# Nanobody variants against 4a-hydroxytetrahydrobiopterin dehydratase

Target, 4a-hydroxytetrahydrobiopterin dehydratase from Alphaproteobacteria: MNEKLLSYFLENNWEVRSDNKTALKVFKFKDFKCAFSWMILLAFVSENQNHHPEWKNVYNKIEVTLTTHDLGMLSERDVNLAKEMDKEFEKYIQKV

Starting nanobody, numbered sequentially along the chain: QVQLQESGGGLVMTGGSLRLSCAVSGRTDSIAFAAWFRQAPGKEREFVSGMLLETGYSYSADSVKDRFTISRDKTKNTVYLQMNSLKPEDTAVYYCAAIAKDKRFNSRRTESYDYWGQGTQVTVSS

A model of the two together, with the target as the first chain:
Amino acid sequence: MNEKLLSYFLENNWEVRSDNKTALKVFKFKDFKCAFSWMILLAFVSENQNHHPEWKNVYNKIEVTLTTHDLGMLSERDVNLAKEMDKEFEKYIQKV
Amino acid sequence: QVQLQESGGGLVMTGGSLRLSCAVSGRTDSIAFAAWFRQAPGKEREFVSGMLLETGYSYSADSVKDRFTISRDKTKNTVYLQMNSLKPEDTAVYYCAAIAKDKRFNSRRTESYDYWGQGTQVTVSS
């Protein structure tokens, strides 16, 4: 049950809690333009999924926290959004 | 308090197998996640394999995922690492580590781990 929700986060470098309440990841970009463009893209993704992150941007870093507020814990919606965040982020680091 | 003690290390030929044990004592019900790390000379400790103790969900680093398996014996409070098809690059000190319940953690980062064993040497020779 909850093990499937945590498996994605554990394997993809997210910080988790054993009680399944939240998952957190810091995305670091080359510069502010990259960070903000990724954030804009994911804002559109979040709106399309009707599921929105808690997040903040400081220059080239975006800290994201995922949870499903009406449940007080993680849900499949958080996994679906995390997958898109990681997928789009890979495009920014693919050049190595 | 939780104490971890590794055993089972030693010398093995390329292609061989070893099973490491990590005896867990003290407040063993206060642990959420257990893992194995390794450190080769001149390198940083790296994640090898880990397990959520409540559910038994486990995974291994890509470099070893087809060869190394973490497991647990609840009745003995012991965590194992089965290492098969060993290669010279697997030579390292292997550490057992654990994360307490009710905190946020990234299982791949050493900073997340509250408890560490003293390590056991594994040497894989040609």

All structures and effects on binding described here were computed, not measured.

## T55S

The CDR2 swap T55S was predicted to leave binding about the same. Thr55 had only grazed Glu3 in the target's helix, and the smaller serine rested against it more fully. Both side chains carry a hydroxyl, and threonine's extra methyl apparently mattered little. The starting design remained the running best.

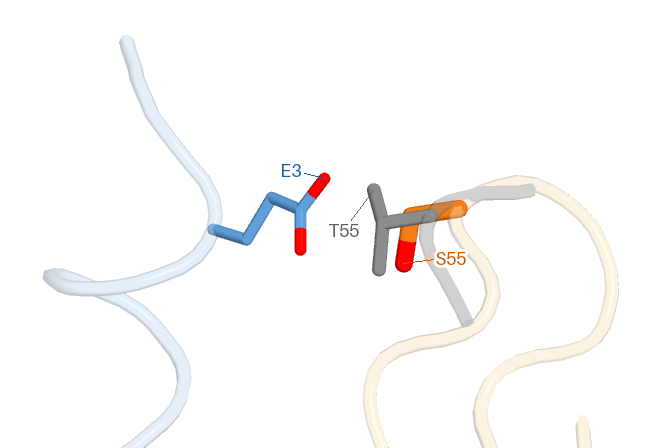
T55S beside target Glu3, with the old side chain in gray, the new one in orange and target residues in blue. Only one of the repeated predictions is pictured each time, with dashes for its possible hydrogen bonds; the text goes by what most predictions agree on, which may be fewer bonds.

## R108Y

R108Y, in CDR3, was predicted to improve binding. Arg108 had brushed target Glu11 and Asn13, where the helix gives way to a loop. Tyr108 lay against both and hydrogen-bonded to the Glu11 backbone, although binder Tyr59 lost its hydrogen bond to the backbone of target Leu10. A rigid ring with a polar tip probably fitted this corner better than a flexible, charged chain. This variant became the running best.

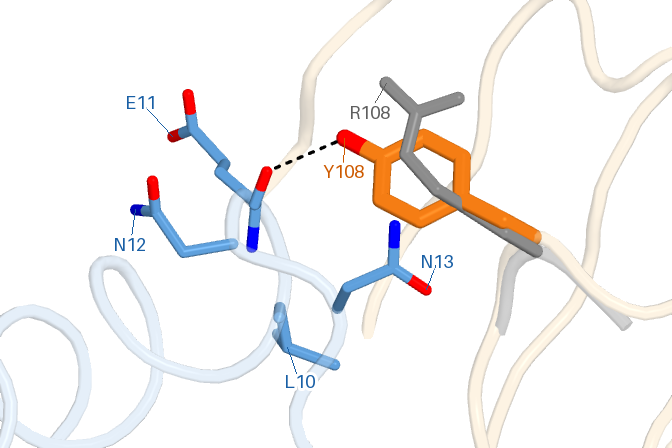
R108Y with target Leu10, Glu11, Asn12 and Asn13.

## Y57F, K101P and R104T

Combining Y57F in CDR2 with K101P and R104T in CDR3 was predicted to impair binding severely. Phe57 kept tyrosine's contacts with target Glu3, Ser7 and Leu10, but without a hydroxyl it could only lean against Glu11 instead of hydrogen-bonding to it. Pro101, like the lysine, hardly reached target Ser18.

Arg104 had stretched across Glu15, Arg17 and Leu24 on the target's strands, whereas the short threonine reached only Glu15. Binder Asp102 gained a backbone hydrogen bond to Ser18. Lost strand coverage or a proline-constrained loop could have contributed to the decline, but no swap was isolated. None was kept.

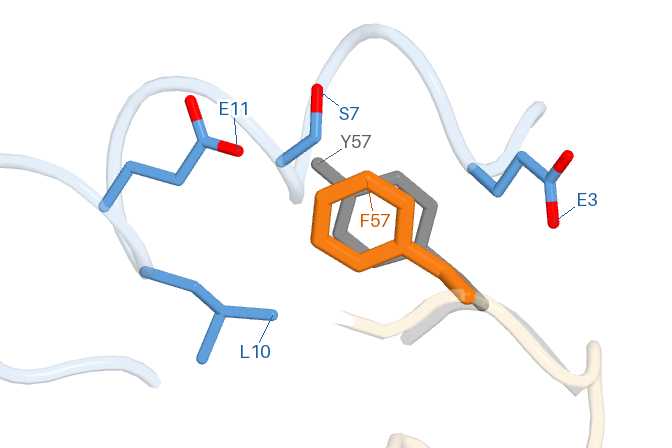
Y57F with target Glu3, Ser7, Leu10 and Glu11.

## Y57N and N106L

A large predicted loss of binding followed Y57N in CDR2 and N106L in CDR3. The variant could not be placed reliably on the target, so its new contacts were unknown. Tyr57 had covered the helix, while Asn106 had hydrogen-bonded to both the side chain and backbone of target Asn13. Asparagine lacks tyrosine's broad ring and leucine's side chain cannot form hydrogen bonds, so either swap could have been costly. Both were dropped.

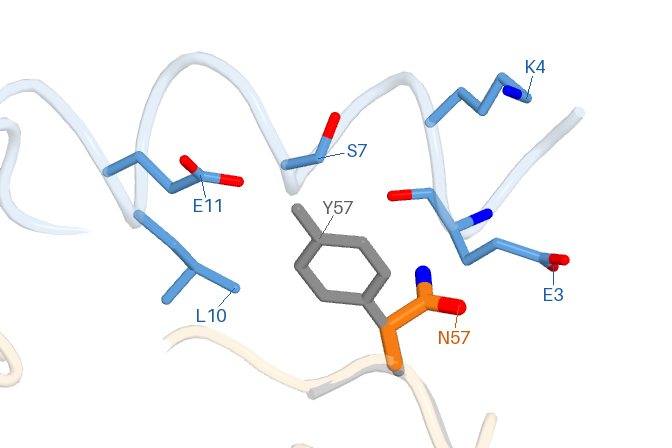
Y57N laid onto the earlier design's pose, with target Glu3, Lys4, Ser7, Leu10 and Glu11.

## A32G and F33S

The CDR1 pair A32G and F33S was predicted to impair binding sharply. Ala32 had only skimmed target Ser18, and Phe33 target Leu10, yet the variant had no dependable bound arrangement. Such faint contacts did not explain the result. A flexible glycine and the loss of a large ring may have removed support for the binding loops. The running best stood.

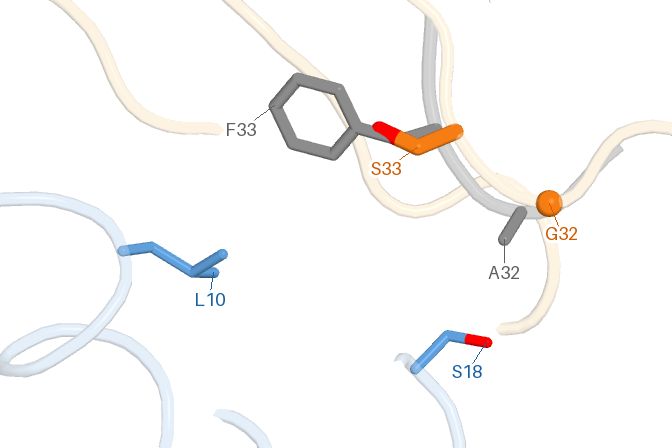
A32G and F33S with target Leu10 and Ser18.

## S58A

With S58A in CDR2, predicted binding was essentially unchanged. Neither serine nor alanine made lasting contact with the target, which suggested that this hydroxyl had little role at the interface. The swap was not carried forward.

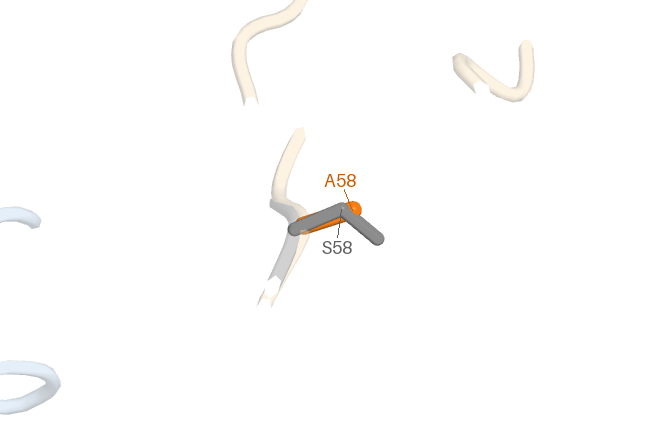
S58A, with no target residue near enough to be drawn.

## A32V and Y59F

Together, A32V in CDR1 and Y59F in CDR2 were predicted to improve binding. The larger Val32 settled against target Ser18, which alanine had scarcely reached, and binder Asp102 gained a backbone hydrogen bond to the same residue. Phe59 preserved the ring's contacts with target Leu10 and Glu11.

Tyr59 had already lost its hydrogen bond when Tyr108 arrived, so its hydroxyl may have been dispensable, while valine plausibly filled space near Ser18. Their separate contributions were unknown. Both swaps entered the running best.

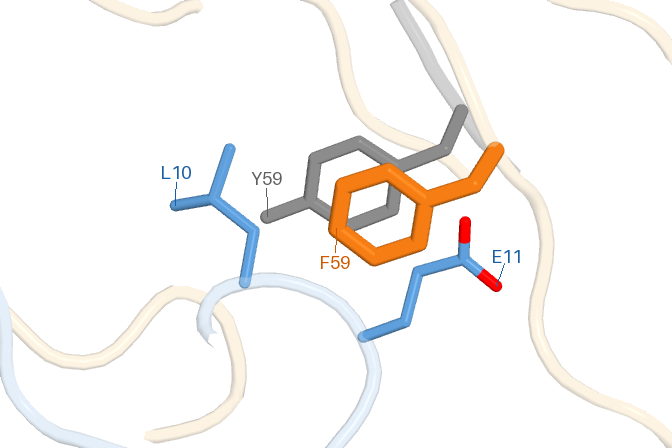
Y59F with target Leu10 and Glu11.

## V32S, A100L and Y108R

V32S in CDR1, with A100L and Y108R in CDR3, was predicted to impair binding greatly. Ser32 retained only a faint contact with target Ser18. Arg108 merely brushed target Leu10 and Glu11, giving up tyrosine's close fit and hydrogen bond to the Glu11 backbone. Position 100 stayed off the target with either side chain, and binder Arg104 gained a hydrogen bond to target Thr22.

The decline agreed with the earlier preference for Tyr108, though the serine or the bulkier leucine could also have contributed. The variant was set aside.

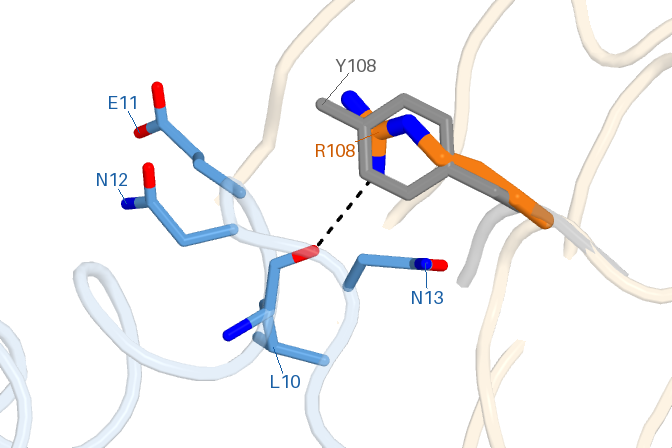
Y108R with target Leu10, Glu11, Asn12 and Asn13.

## Y57F and F105Y

Y57F in CDR2 and F105Y in CDR3 made little difference to predicted binding. Phe57 stayed against target Ser7 but lost the Glu3 contact and the hydrogen bond to Glu11. Tyr105 kept phenylalanine's contacts with target Leu10 and Val16, including the backbone-to-backbone hydrogen bond with Val16, and also reached Ser18.

Elsewhere, binder Phe33 closed against Leu10 and Lys103 gained a backbone hydrogen bond to Ser18, while Thr55 lost a hydrogen bond to Glu3 and Asn106 fitted less closely against Asn13. Gains and losses may have balanced, and the Tyr57 hydroxyl appeared dispensable in this combination. Neither swap was adopted.

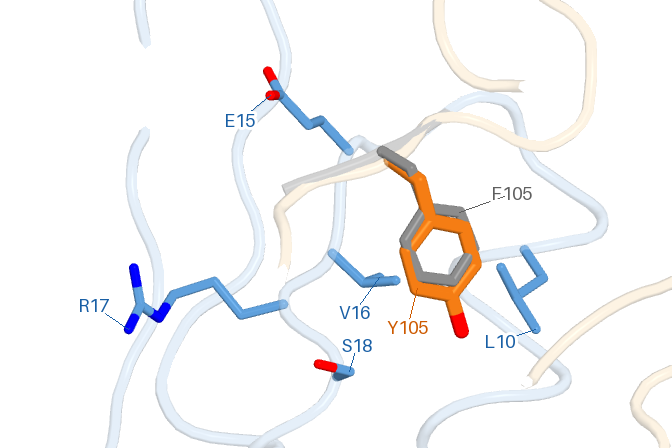
F105Y with target Leu10, Glu15, Val16, Arg17 and Ser18.

## F33Y and Y108G

Predicted binding fell steeply with F33Y in CDR1 and Y108G in CDR3. Tyr33 grazed target Leu10 much as phenylalanine had. Gly108, lacking a side chain, lost both the close contact with target Glu11 and the hydrogen bond to its backbone. That was the likelier cause, although an effect of the new hydroxyl at position 33 could not be excluded. The running best was retained.

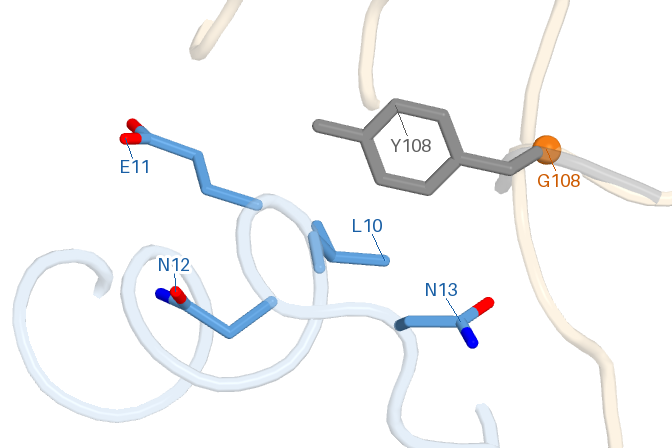
Y108G with target Leu10, Glu11, Asn12 and Asn13.

## F33L and F105Y

Pairing F33L in CDR1 with F105Y in CDR3 was predicted to impair binding. Leu33 kept only the same marginal contact with target Leu10. Tyr105 preserved the contacts with target Leu10 and Val16 and the backbone hydrogen bond to Val16, and added contact with Arg17. The contacts offered no clear explanation. Since F105Y had been tolerated alongside Y57F, losing the ring at position 33 was the more plausible cause. Neither swap was kept.

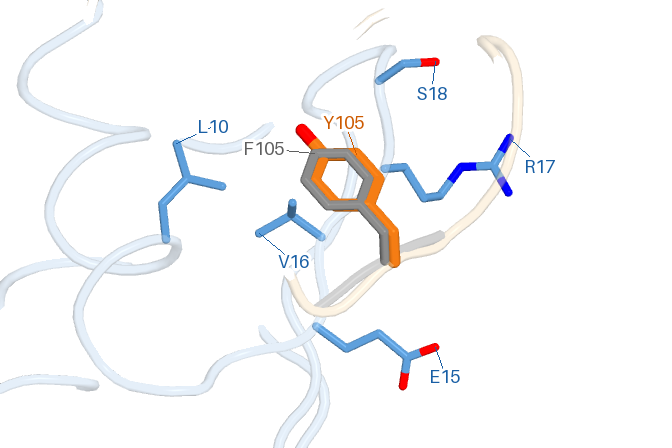
F105Y with target Leu10, Glu15, Val16, Arg17 and Ser18.

## F33L and D102E

F33L, this time with D102E in CDR3, was predicted to impair binding. Leu33 again just grazed target Leu10. Glu102 kept aspartate's charge but lost its backbone hydrogen bond to target Ser18, perhaps because the longer side chain shifted the loop. A second decline with F33L hinted that Phe33 supported the binder's own structure, though the swap was never tested alone. The pair was discarded.

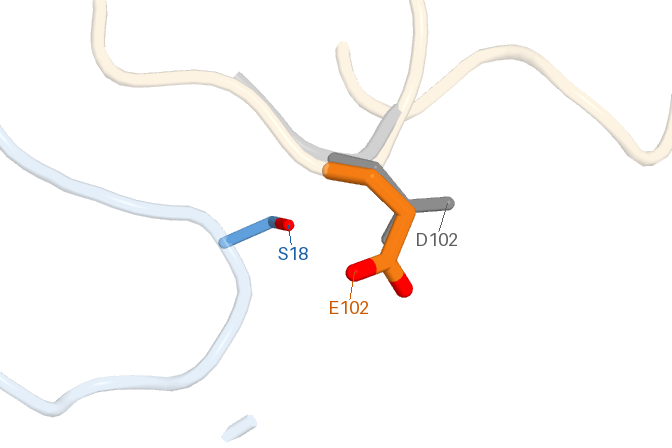
D102E beside target Ser18.

## Y57L

On its own, the CDR2 swap Y57L was predicted to impair binding severely. Tyr57 had lain against target Glu3 and Ser7 and hydrogen-bonded to Glu11, but leucine retained only the Glu3 contact.

The effects spread: binder Thr55 and Asp102 lost their hydrogen bonds to Glu3 and Ser18, and Phe59 came away from Glu11. New contacts from binder Phe105 to target Arg17, and from Asn106 to Leu10, including a hydrogen bond, did not compensate. Because phenylalanine had been tolerated in one combination, the flat ring seemed more important than its hydroxyl, perhaps for seating the binder along the helix. Tyr57 stayed.

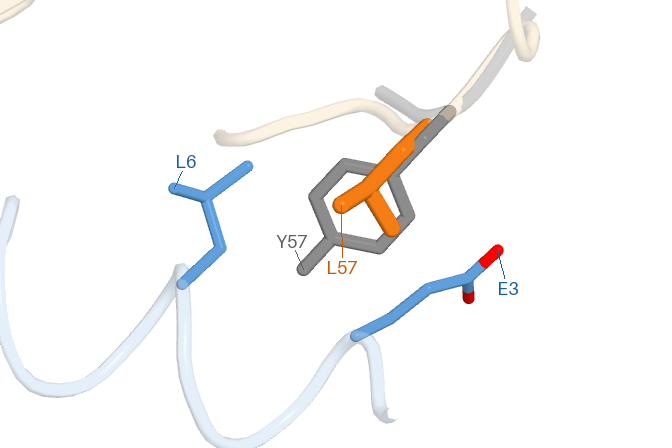
Y57L with target Glu3 and Leu6, the old binder laid onto the new pose.

## Y57A, K103R and N106H

The variant carrying Y57A in CDR2 and K103R and N106H in CDR3 was predicted to bind far more weakly. Ala57 made only a glancing contact with target Glu3, leaving Ser7 and Glu11 behind. Arg103 kept lysine's backbone-to-backbone hydrogen bond with target Ser18. His106 still bonded to the backbone of target Asn13 and touched Glu15, but lost the bond to the Asn13 side chain.

Binder Phe33 and Ser107 moved against Leu10, while Thr55 lost its hydrogen bond to Glu3. Given the Y57L result, removing the ring was a likely contributor, and the cost of histidine remained uncertain. All three swaps were dropped.

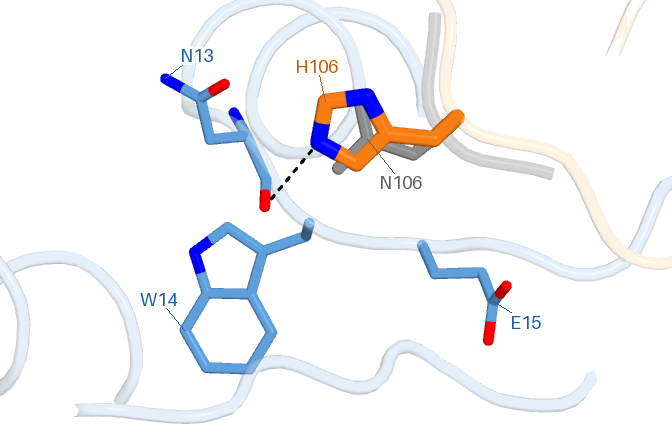
N106H with target Asn13, Trp14 and Glu15.

## S107D

The single CDR3 swap S107D was predicted to impair binding drastically. Ser107 had hydrogen-bonded to the backbone of target Leu10, and the aspartate variant gave no trustworthy complex to inspect. Serine can donate a hydrogen bond to a backbone carbonyl, which a charged aspartate cannot, and the nearby target Glu11 may also have repelled it. Serine was retained.

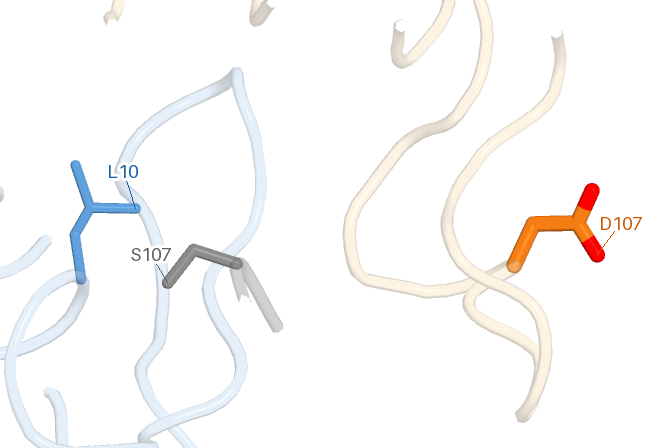
S107D laid onto the earlier design's pose, beside target Leu10.

## F105L, S107D and Y108N

Three CDR3 swaps, F105L, S107D and Y108N, together brought a large predicted loss of binding. They replaced the ring bridging target Leu10 and Val16, the serine bonded to the Leu10 backbone and the ring against Glu11. No reliable bound position emerged. S107D alone had already done similar damage, so the variant said little about the other two swaps. The running best did not change.

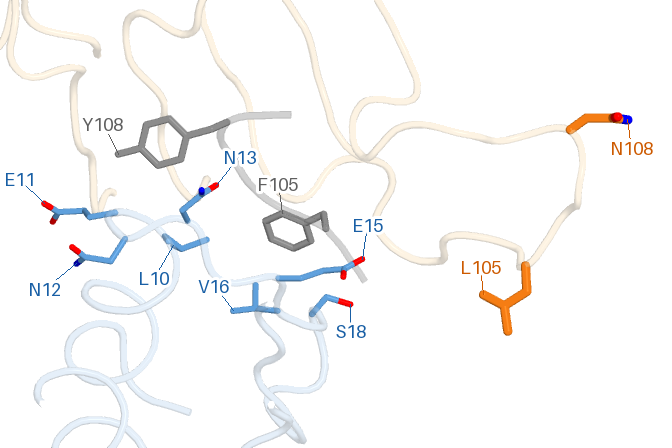
F105L and Y108N laid onto the earlier design's pose, with target Leu10, Glu11, Asn12, Asn13, Glu15, Val16 and Ser18.

## F33I, F59V and R104F

F33I, F59V and R104F, one in each CDR, were predicted to impair binding heavily. Phe104 spread beyond arginine's contacts with target Glu15 and Arg17 to Val16, Thr22, Ala23 and Leu24. However, Ile33 no longer reached target Leu10, and Val59 lost both Leu10 and Glu11.

Binder Tyr57 lost its hydrogen bond to Glu11, Phe105 shifted from Leu10 toward Arg17, and Asn106 traded its bond to the Asn13 backbone for one to the Leu10 backbone. Wider strand coverage apparently could not offset a poorer hold on the helix. The variant was not kept.

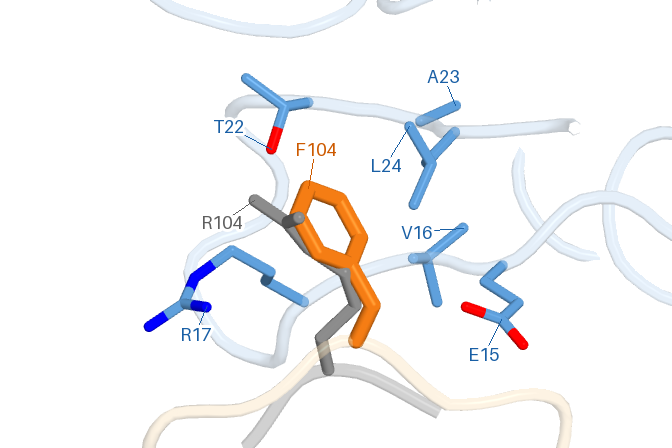
R104F with target Glu15, Val16, Arg17, Thr22, Ala23 and Leu24.

## T55S, F59Y and Y108R

T55S and F59Y in CDR2, with Y108R in CDR3, were predicted to impair binding substantially. Ser55 touched target Glu3 without threonine's hydrogen bond. Tyr59 kept the ring contacts and regained its bond to the target Leu10 backbone, and binder Asn106 gained contact with Glu15. Arg108 hydrogen-bonded to the target Glu11 backbone but did not lie against that residue as tyrosine had.

Although not isolated here, the result suggested that Tyr108's close fit mattered beyond its hydrogen bond. None of these swaps was adopted from this variant.

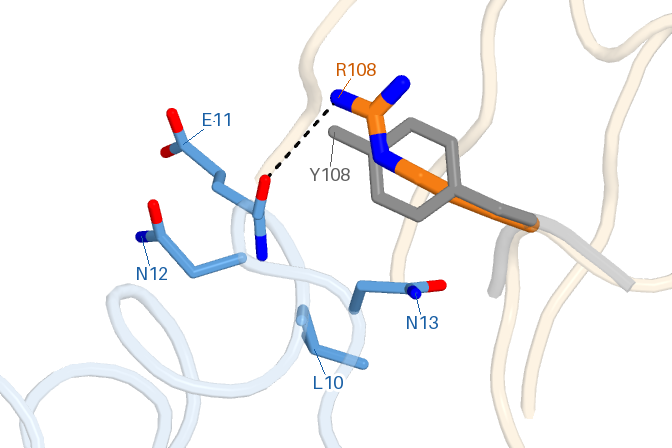
Y108R with target Leu10, Glu11, Asn12 and Asn13.

## T55S, K103S and T110P

T55S in CDR2, joined by K103S and T110P in CDR3, was predicted to improve binding. Ser55 preserved threonine's contact and hydrogen bond with target Glu3. Ser103 kept the backbone-to-backbone bond with target Ser18 and gained a further hydrogen bond to it through its own backbone. Position 110 stayed off the target before and after.

A smaller residue at 103 may have let the loop settle against Ser18, and proline may have stiffened CDR3. T55S alone had been neutral in the starting design, but no single swap could be credited. All three entered the running best.

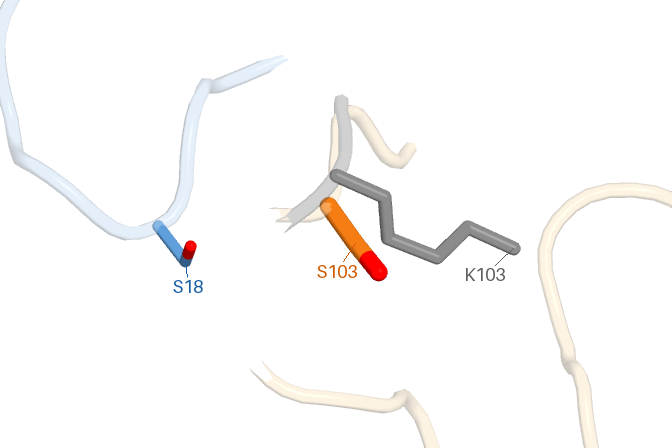
K103S beside target Ser18.

## The final design

The best design overall carried A32V, T55S, Y59F, K103S, R108Y and T110P. It was predicted to bind far better than the starting nanobody, with a confidently modelled interface.

Final sequence: QVQLQESGGGLVMTGGSLRLSCAVSGRTDSIVFAAWFRQAPGKEREFVSGMLLESGYSFSADSVKDRFTISRDKTKNTVYLQMNSLKPEDTAVYYCAAIAKDSRFNSYRPESYDYWGQGTQVTVSS

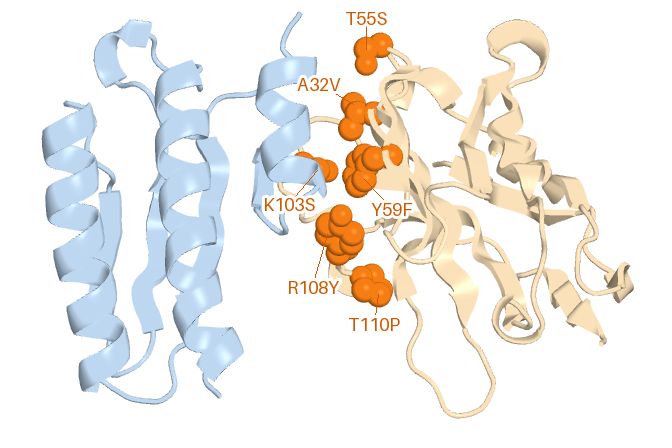
The final complex, with the target in pale blue, the binder in pale orange and side chains that differ from the start as orange spheres.

## What this target wants from a binder

Along the target's helix, the predictions favored aromatic rings: binder Tyr57 against Glu3 and Ser7, Phe59 against Leu10 and Glu11, and Tyr108 against Glu11 and Asn13. Leu52 added contact with Glu3 and Leu10, and either serine or threonine at 55 could bond to Glu3.

In CDR3, the favored pattern had an aromatic residue at 105 bridging target Leu10 and Val16 while pairing with the Val16 backbone. Small, neutral hydrogen-bonding residues flanked it on one side, Asn106 for target Asn13 and Ser107 for the Leu10 backbone. On the other, the long Arg104 covered Glu15 and Arg17, despite sharing the latter's charge, and the backbones of Asp102 and Ser103 held Ser18. Val32 and Pro110 were favored only as parts of combinations.

The clearest swaps to avoid were leucine at 57 and aspartate at 107. The predictions also favored tyrosine over arginine at 108 and, less certainly, keeping Phe33 despite its slight contact. Broader contact with the strands did not help predicted binding when the hold on the helix was lost.